Substitutions in a minibinder against an LptE family protein

The starting design is a 65-residue minibinder that lays two helices against an LptE family protein from an Acidobacteriota bacterium. All structures and binding outcomes here are computed, and none has been checked by experiment.

Target sequence: MKTNNLLVSLVLLVLATSNCGYHVAGKAAAMPQNIDSIAIPIFVNKTPKYRLEQRLTAAVVDEFVARTGYRITDPLAAKALLTGEVTEFRADPVIFAGGAGSTFLVTVRMRVALKDLSTKKLLFENNNFYFREEFEISRASREFFPEEGPALDRLAKEFSRTLVSSILESF

Starting binder: MSREEEMEDALEFFESLMERWKREGLLNERRISAARYIQYSLSKQYDEPEFKKRLREILEKYLKA

Predicted structure:
Amino acid sequence: MKTNNLLVSLVLLVLATSNCGYHVAGKAAAMPQNIDSIAIPIFVNKTPKYRLEQRLTAAVVDEFVARTGYRITDPLAAKALLTGEVTEFRADPVIFAGGAGSTFLVTVRMRVALKDLSTKKLLFENNNFYFREEFEISRASREFFPEEGPALDRLAKEFSRTLVSSILESF
Amino acid sequence: MSREEEMEDALEFFESLMERWKREGLLNERRISAARYIQYSLSKQYDEPEFKKRLREILEKYLKA
Repeated sequence: MKTNNLLVSLVLLVLATSNCGYHVAGKAAAMPQNIDSIAIPIFVNKTPKYRLEQRLTAAVVDEFVARTGYRITDPLAAKALLTGEVTEFRADPVIFAGGAGSTFLVTVRMRVALKDLSTKKLLFENNNFYFREEFEISRASREFFPEEGPALDRLAKEFSRTLVSSILESF
Repeated sequence: MSREEEMEDALEFFESLMERWKREGLLNERRISAARYIQYSLSKQYDEPEFKKRLREILEKYLKA
């Protein structure tokens, strides 16, 4: 029966494409060996989307803890500094009808840099990091992307997975 | 949103984060260190004594569980 192996392969492919961060866990130590700690100050928010920076920063911290061995600590004790500036947030409705909720196309742009604090060398820099995904939200806020936890938490999690993968894959 | 409302929202956010980590079985030493870092970062953003006290109380609640 060939269909069972095909179905398993298809599911694995879908999971791999949906979870793009999975392959960076192997040989992640491309950073200098003396770097075992990172400071991640709350991102600067240049957008009108209130509270975005707290959620994005916490999600990035969580993602680094989940996928790396680095300690997350304050800038005075860290060997590397990850800084970010959110320059754009847009949430455009793309599905208006229906009884359940709206779907929004969310775009986030960020300037991001990772700096070795001892050498002052830039280990990573992207002045136009781009994230764009569709998110379905509850009926309570059909016209605007809600400030409510579940949808914003999902956005922050997917954003952080994409950003951290970009950083780790650059090494 | 007023500054007081911002601080209440940040407290709800921090508590929901800690609750999620506990529920998912993820509260290990490294996640506790990350939580202390997030607590510290929020305390710098809103440098108010009562807010900082309530953040500390939330974290301590989950450290003892």

On the binder's first helix, E6, D9, F13 and W21 face target Y50, R51, R55, A58 and D62. On the second, R30 and R31 lie against target V65, while Y37, Y40, S41 and Q45 meet a surface that includes the target loops at I40–I42 and I72–D74. Each round alters the template, meaning the best design so far. Substituted residues always belong to the binder.

Round 1. Q45N shortens a glutamine that rests on target I42 and hydrogen-bonds to target E53 and Q54. The variant is predicted to bind worse. It cannot be placed reliably on the target, but asparagine may simply be too short to reach the same partners.

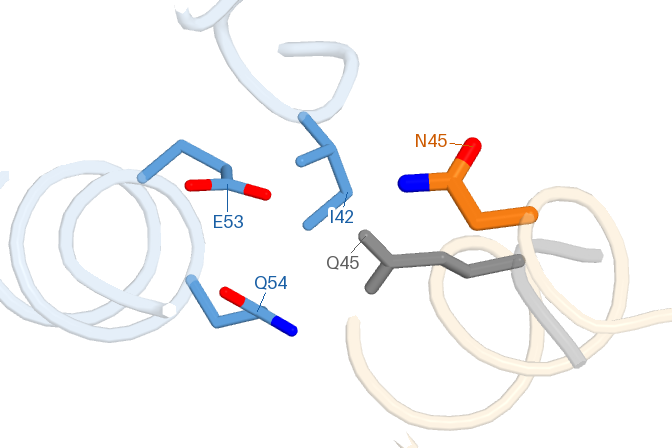
Q45N beside target I42, E53 and Q54, with the old side chain in gray, the new one in orange and target residues in blue. The close-ups each come from a single predicted structure, whose polar contacts are dashed; the description keeps to bonds found in a majority of the models.

Round 2. E6S, A10S and F13H alter the first helix, where E6 touches target Y50, A10 grazes target Q54, and F13 covers target R55 and A58. Predicted affinity falls sharply, and no dependable pose emerges. Loss of nonpolar surface may contribute, though the three effects cannot be separated.

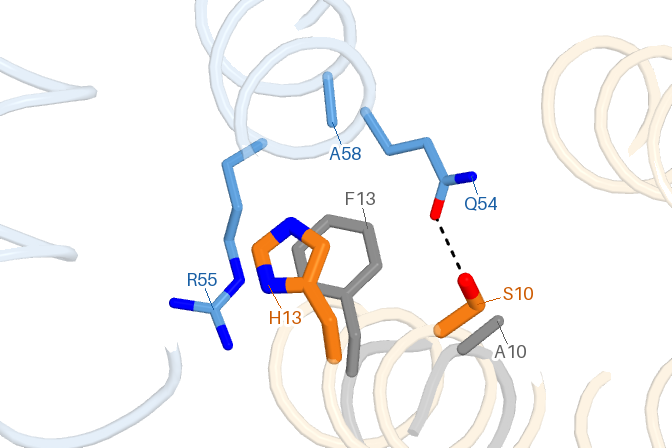
F13H and A10S with target Q54, R55 and A58.

Round 3. D9H replaces an aspartate that forms a salt bridge with target R51. This is predicted to impair binding. The new contacts are uncertain, but a mostly neutral histidine would give up the charge pairing, perhaps without enough packing to compensate.

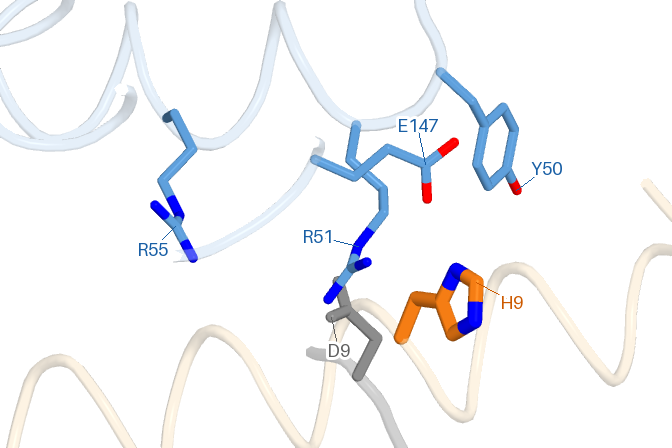
D9H among target Y50, R51, R55 and E147.

Round 4. Y37T exchanges a tyrosine that hydrogen-bonds to the backbone of target I40 and lies against target I40, V61, I72, T73 and D74. The result is expected to be a weaker binder, with no clear placement. Short, branched threonine probably cannot span the same patch.

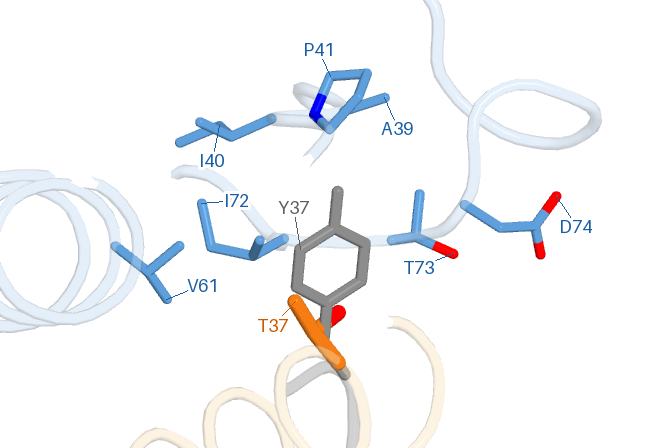
Y37T laid onto the earlier design's pose, near target I40, V61, I72, T73 and D74.

Round 5. A34K puts lysine where alanine only brushes target V61 and V65. It is predicted to be very harmful, and the complex has no convincing arrangement. A long, charged side chain likely fits poorly so close to these valines.

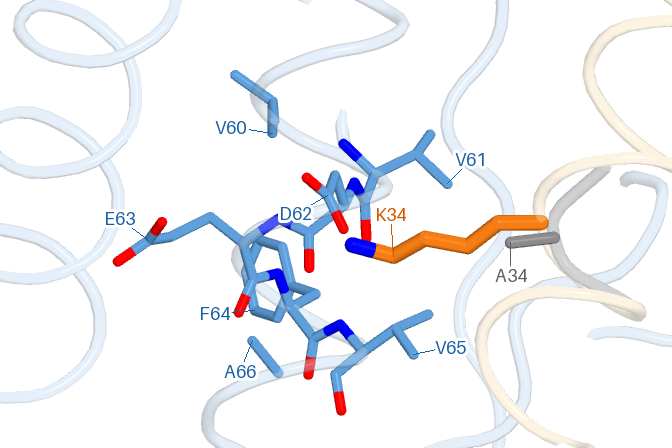
A34K laid onto the earlier design's pose, facing the target helix around V61 and V65.

Round 6. W21Y changes the aromatic residue resting on target D62. Predicted affinity rises, and the variant becomes the template. Y21 keeps that contact and adds a hydrogen bond to D62, while binder R20 gains a salt bridge to it. The tyrosine hydroxyl appears well placed to donate to this carboxylate.

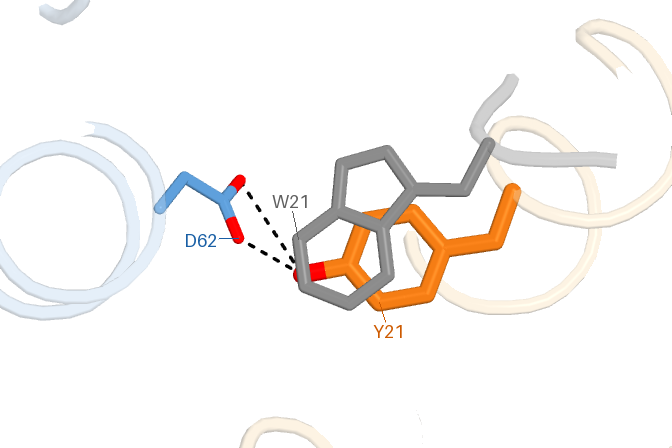
W21Y next to target D62.

Round 7. F13Y adds a hydroxyl to a ring that now touches target Q54, R55 and A58. The substitution is predicted to be harmful. Y13 stays on R55 and A58 but leaves Q54, suggesting that the larger, more polar ring sits less comfortably.

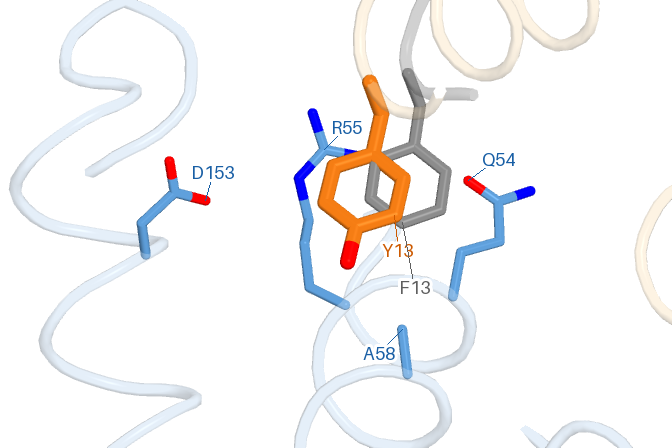
F13Y with target Q54, R55, A58 and D153.

Round 8. F13L, L17K and Q45W come together. F13 covers target Q54, R55 and A58, L17 skims target D62, and Q45 touches target I42 while hydrogen-bonding to E53 and Q54. The variant is predicted to bind far worse and has no trustworthy pose. Tryptophan probably cannot reproduce the glutamine's hydrogen bonds, but any of the three could be responsible.

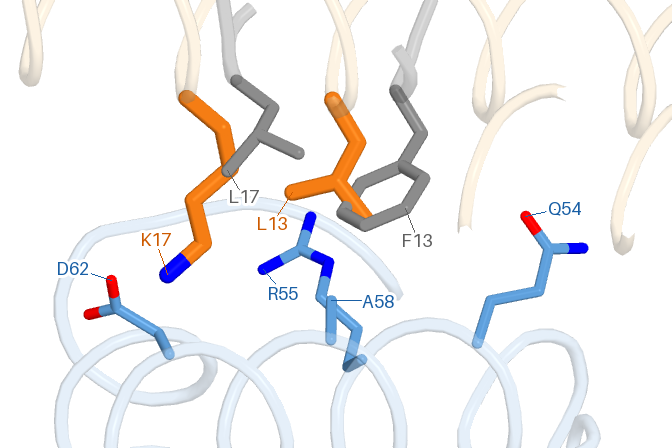
F13L and L17K opposite target Q54, R55, A58 and D62.

Round 9. R30G, R31K and Y40F alter the second helix. R30 hydrogen-bonds to the target backbone at V65, T68 and Y70, R31 pairs with target D62 and touches V65, and Y40 leans on target D74. Predicted affinity drops steeply, leaving the placement unresolved. Glycine has no side chain to make the arginine's bonds and tends to loosen helices, a plausible cause that this round does not isolate.

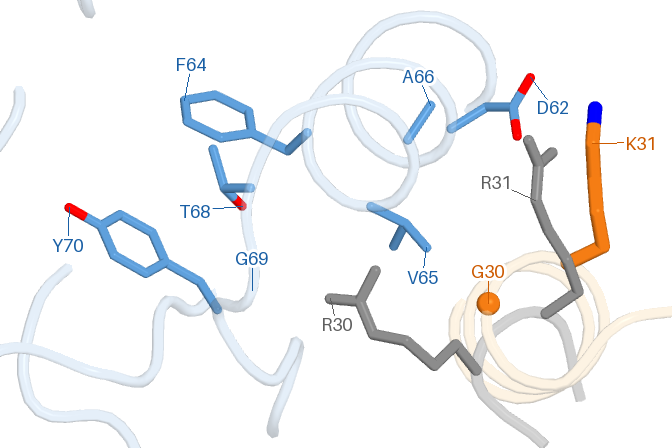
R30G and R31K near target D62, V65, T68 and Y70.

Round 10. F13M trades the ring on target Q54, R55 and A58 for a flexible nonpolar chain. This is predicted to improve binding, so M13 joins Y21 in the template. Methionine keeps Q54 and R55 but gives up A58, and binder Y46 gains a hydrogen bond to target Q54. Its flexibility may let the neighboring residues settle.

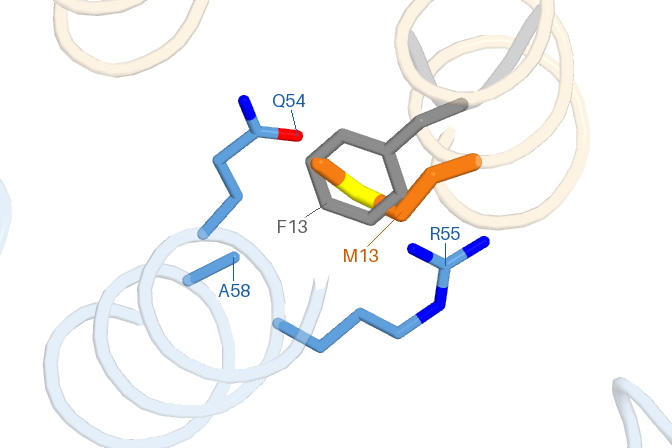
F13M against target Q54, R55 and A58.

Round 11. Y37N replaces the tyrosine that bonds to the target I40 backbone and contacts target I40, V61, I72 and T73. A much weaker binder is expected. N37 retains the hydrogen bond and touches I72 and T73, but loses the packing against I40 and V61. Binder S33 and A34 gain contacts with target I72, while binder Q45 loses its contact with target I42 and its hydrogen bond to Q54. On this template, the losses seem to outweigh the gains.

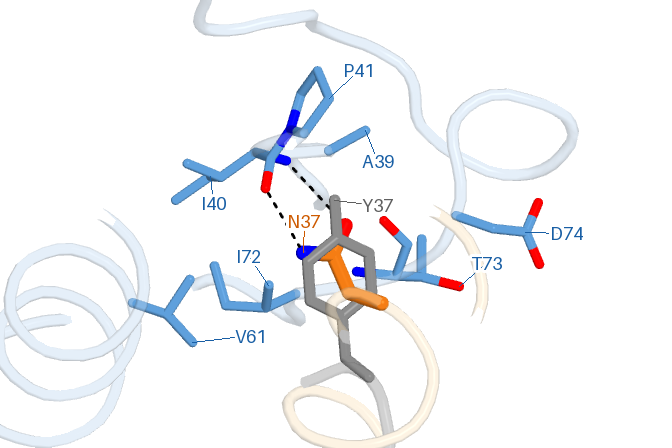
Y37N among target I40, V61, I72 and T73.

Round 12. R31K, now alone, changes the arginine that pairs with target D62 and lies on target V65. It is predicted to impair binding severely. K31 keeps the salt bridge but loses V65, and binder R30 loses its bond to the target Y70 backbone. Positive charge alone is apparently not enough here.

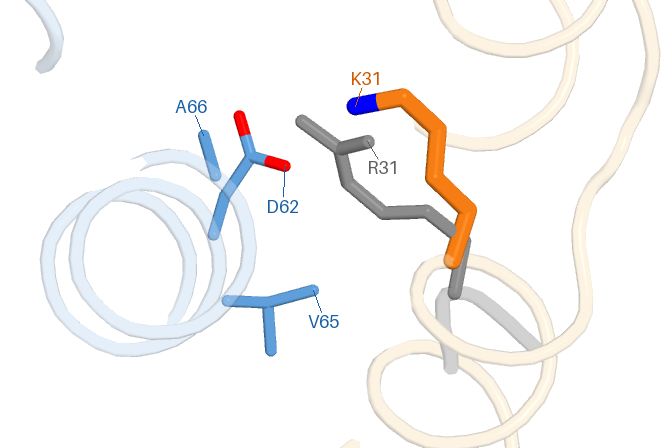
R31K beside target D62, V65 and A66.

Round 13. Y46M replaces a loop tyrosine that hydrogen-bonds to target Q54. The substitution is predicted to be harmless but brings no gain, and the template keeps Y46. M46 only grazes target R51, so the lost hydrogen bond probably contributes little.

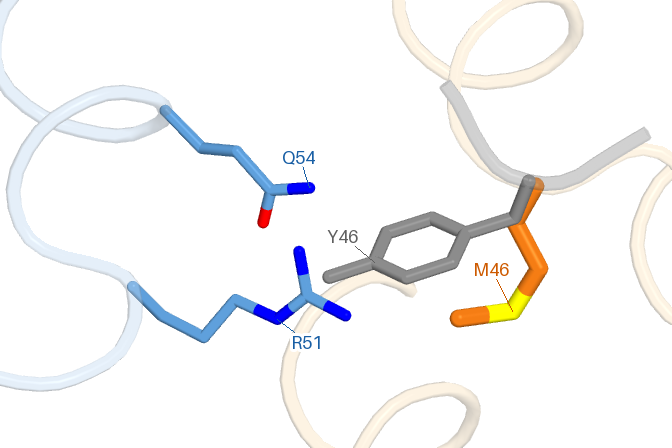
Y46M with target R51 and Q54.

Round 14. Y37S puts serine in place of the tyrosine spanning target I40, V61, I72 and T73. Predicted affinity falls. S37 reaches only I72 and T73, with no bond to the I40 backbone. Binder S33 gains a bond to the target I72 backbone, but binder M1 and Q45 slip off target R51 and I42, respectively. Lost packing is again a likely cost, though the contacts do not explain why serine fares less badly than asparagine.

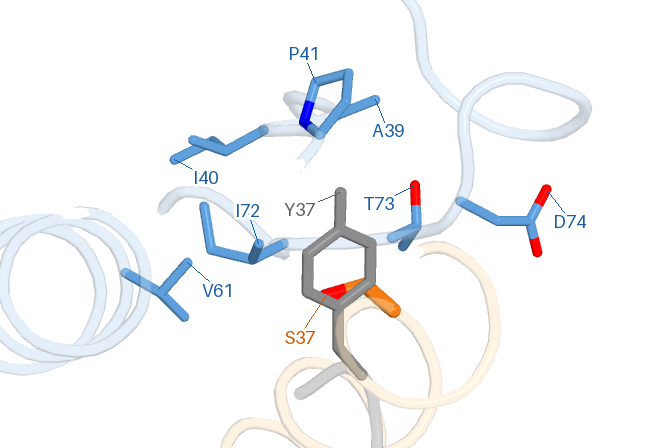
Y37S near target I40, V61, I72 and T73.

Round 15. M13F, R31Y and Y37N are combined. M13 touches target Q54 and R55, R31 engages target D62 and V65, and Y37 spans target I40, V61, I72 and T73. The variant is predicted to bind far better, and all three enter the template. F13 contacts Q54 and A58, Y31 rests on V65 without the salt bridge, and N37 bonds to the I40 backbone while touching I40, I72 and T73. Binder S33 and the backbone of binder A34 both hydrogen-bond to the target I72 backbone. Binder D9 loses a salt bridge to target R55 and gains a hydrogen bond to Y50. Since Y37N alone is predicted to be very harmful, its effect seems to depend on context: together, the substitutions may seat the second helix closer to the target.

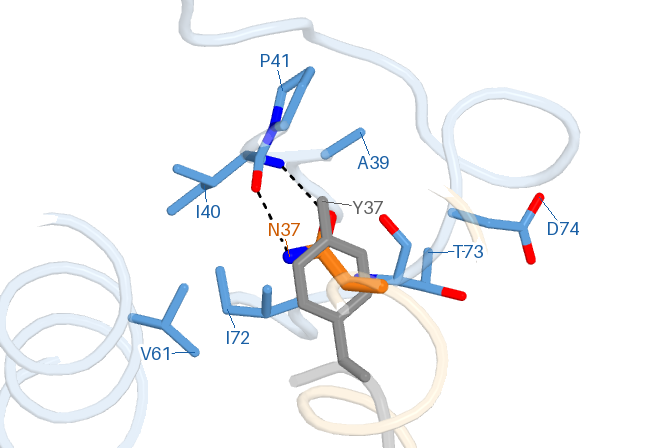
Y37N, from the combined substitutions, with target I40, V61, I72 and T73.

Round 16. F13Q, N37A and S41T involve both helices. F13 sits on target Q54 and A58, N37 bonds to the target I40 backbone, and S41 touches target P41 and bonds to the I42 backbone. The set is predicted to be strongly harmful. Q13 gains hydrogen bonds to the target backbone at R51 and R55, but A37 and T41 lose the bonds to I40 and I42, and binder A34 loses its bond to target I72. Disruption of this network is a likely reason, though no single substitution can be blamed.

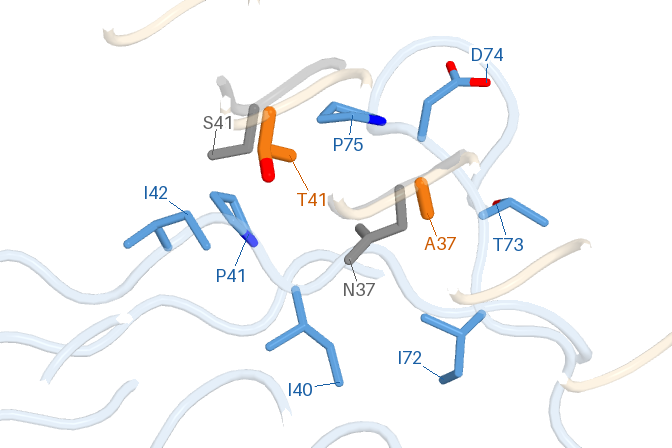
N37A and S41T alongside target I40, P41, I42, I72 and T73.

Round 17. D9F replaces an aspartate that now hydrogen-bonds to target Y50 and touches target R51. Predicted affinity is about unchanged, and the template keeps D9. F9 lies against target R51 and Q54, so added packing may offset the lost hydrogen bond.

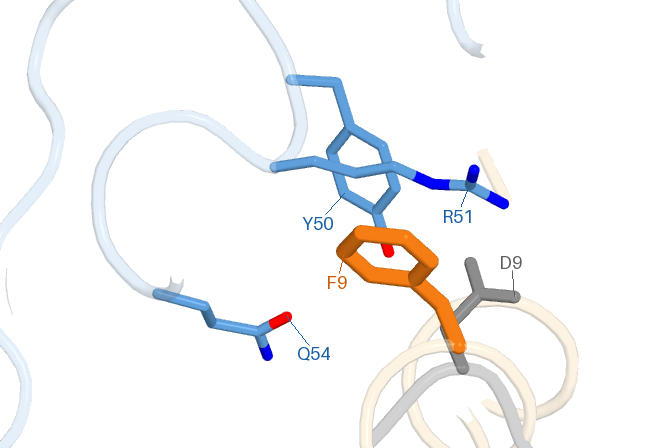
D9F beside target Y50, R51 and Q54.

The best design comes from round 15 and is predicted to bind far better than the start, with a confidently modelled interface. It carries W21Y, R31Y and Y37N, with position 13 back at phenylalanine.

Final binder: MSREEEMEDALEFFESLMERYKREGLLNERYISAARNIQYSLSKQYDEPEFKKRLREILEKYLKA

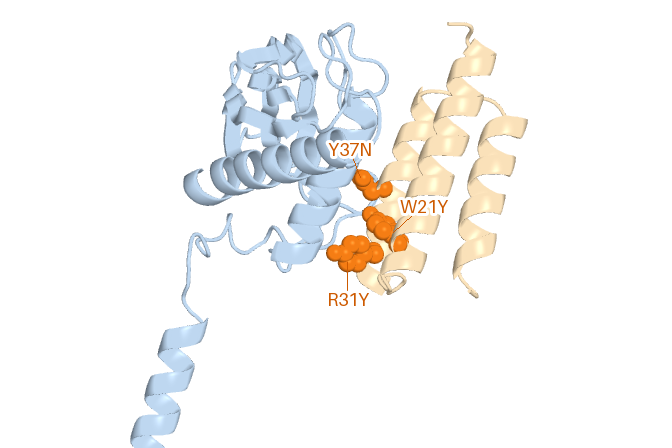
The final complex, with the target in pale blue, the binder in pale orange and side chains that differ from the start as orange spheres.

The predictions favor a binder whose second helix hydrogen-bonds to the target's exposed backbone: binder R30 to target V65, T68 and Y70, binder S33 and A34 to target I72, and binder N37 and S41 to target I40 and I42. Binder position 31 does best with a side chain that packs against target V65. Position 37 prefers tyrosine to the smaller residues tried singly, with asparagine favored only alongside F13 and Y31. Glutamine suits position 45 better than asparagine.

On the first helix, the predictions favor tyrosine at 21, which joins binder R20 at target D62, and nonpolar phenylalanine or methionine at 13. Binder position 9 tolerates phenylalanine, and loop position 46 tolerates methionine. The predictions argue against lysine at 31 or 34, histidine at 9, tyrosine at 13, and combinations that strip away the hydrogen bonds to the target backbone.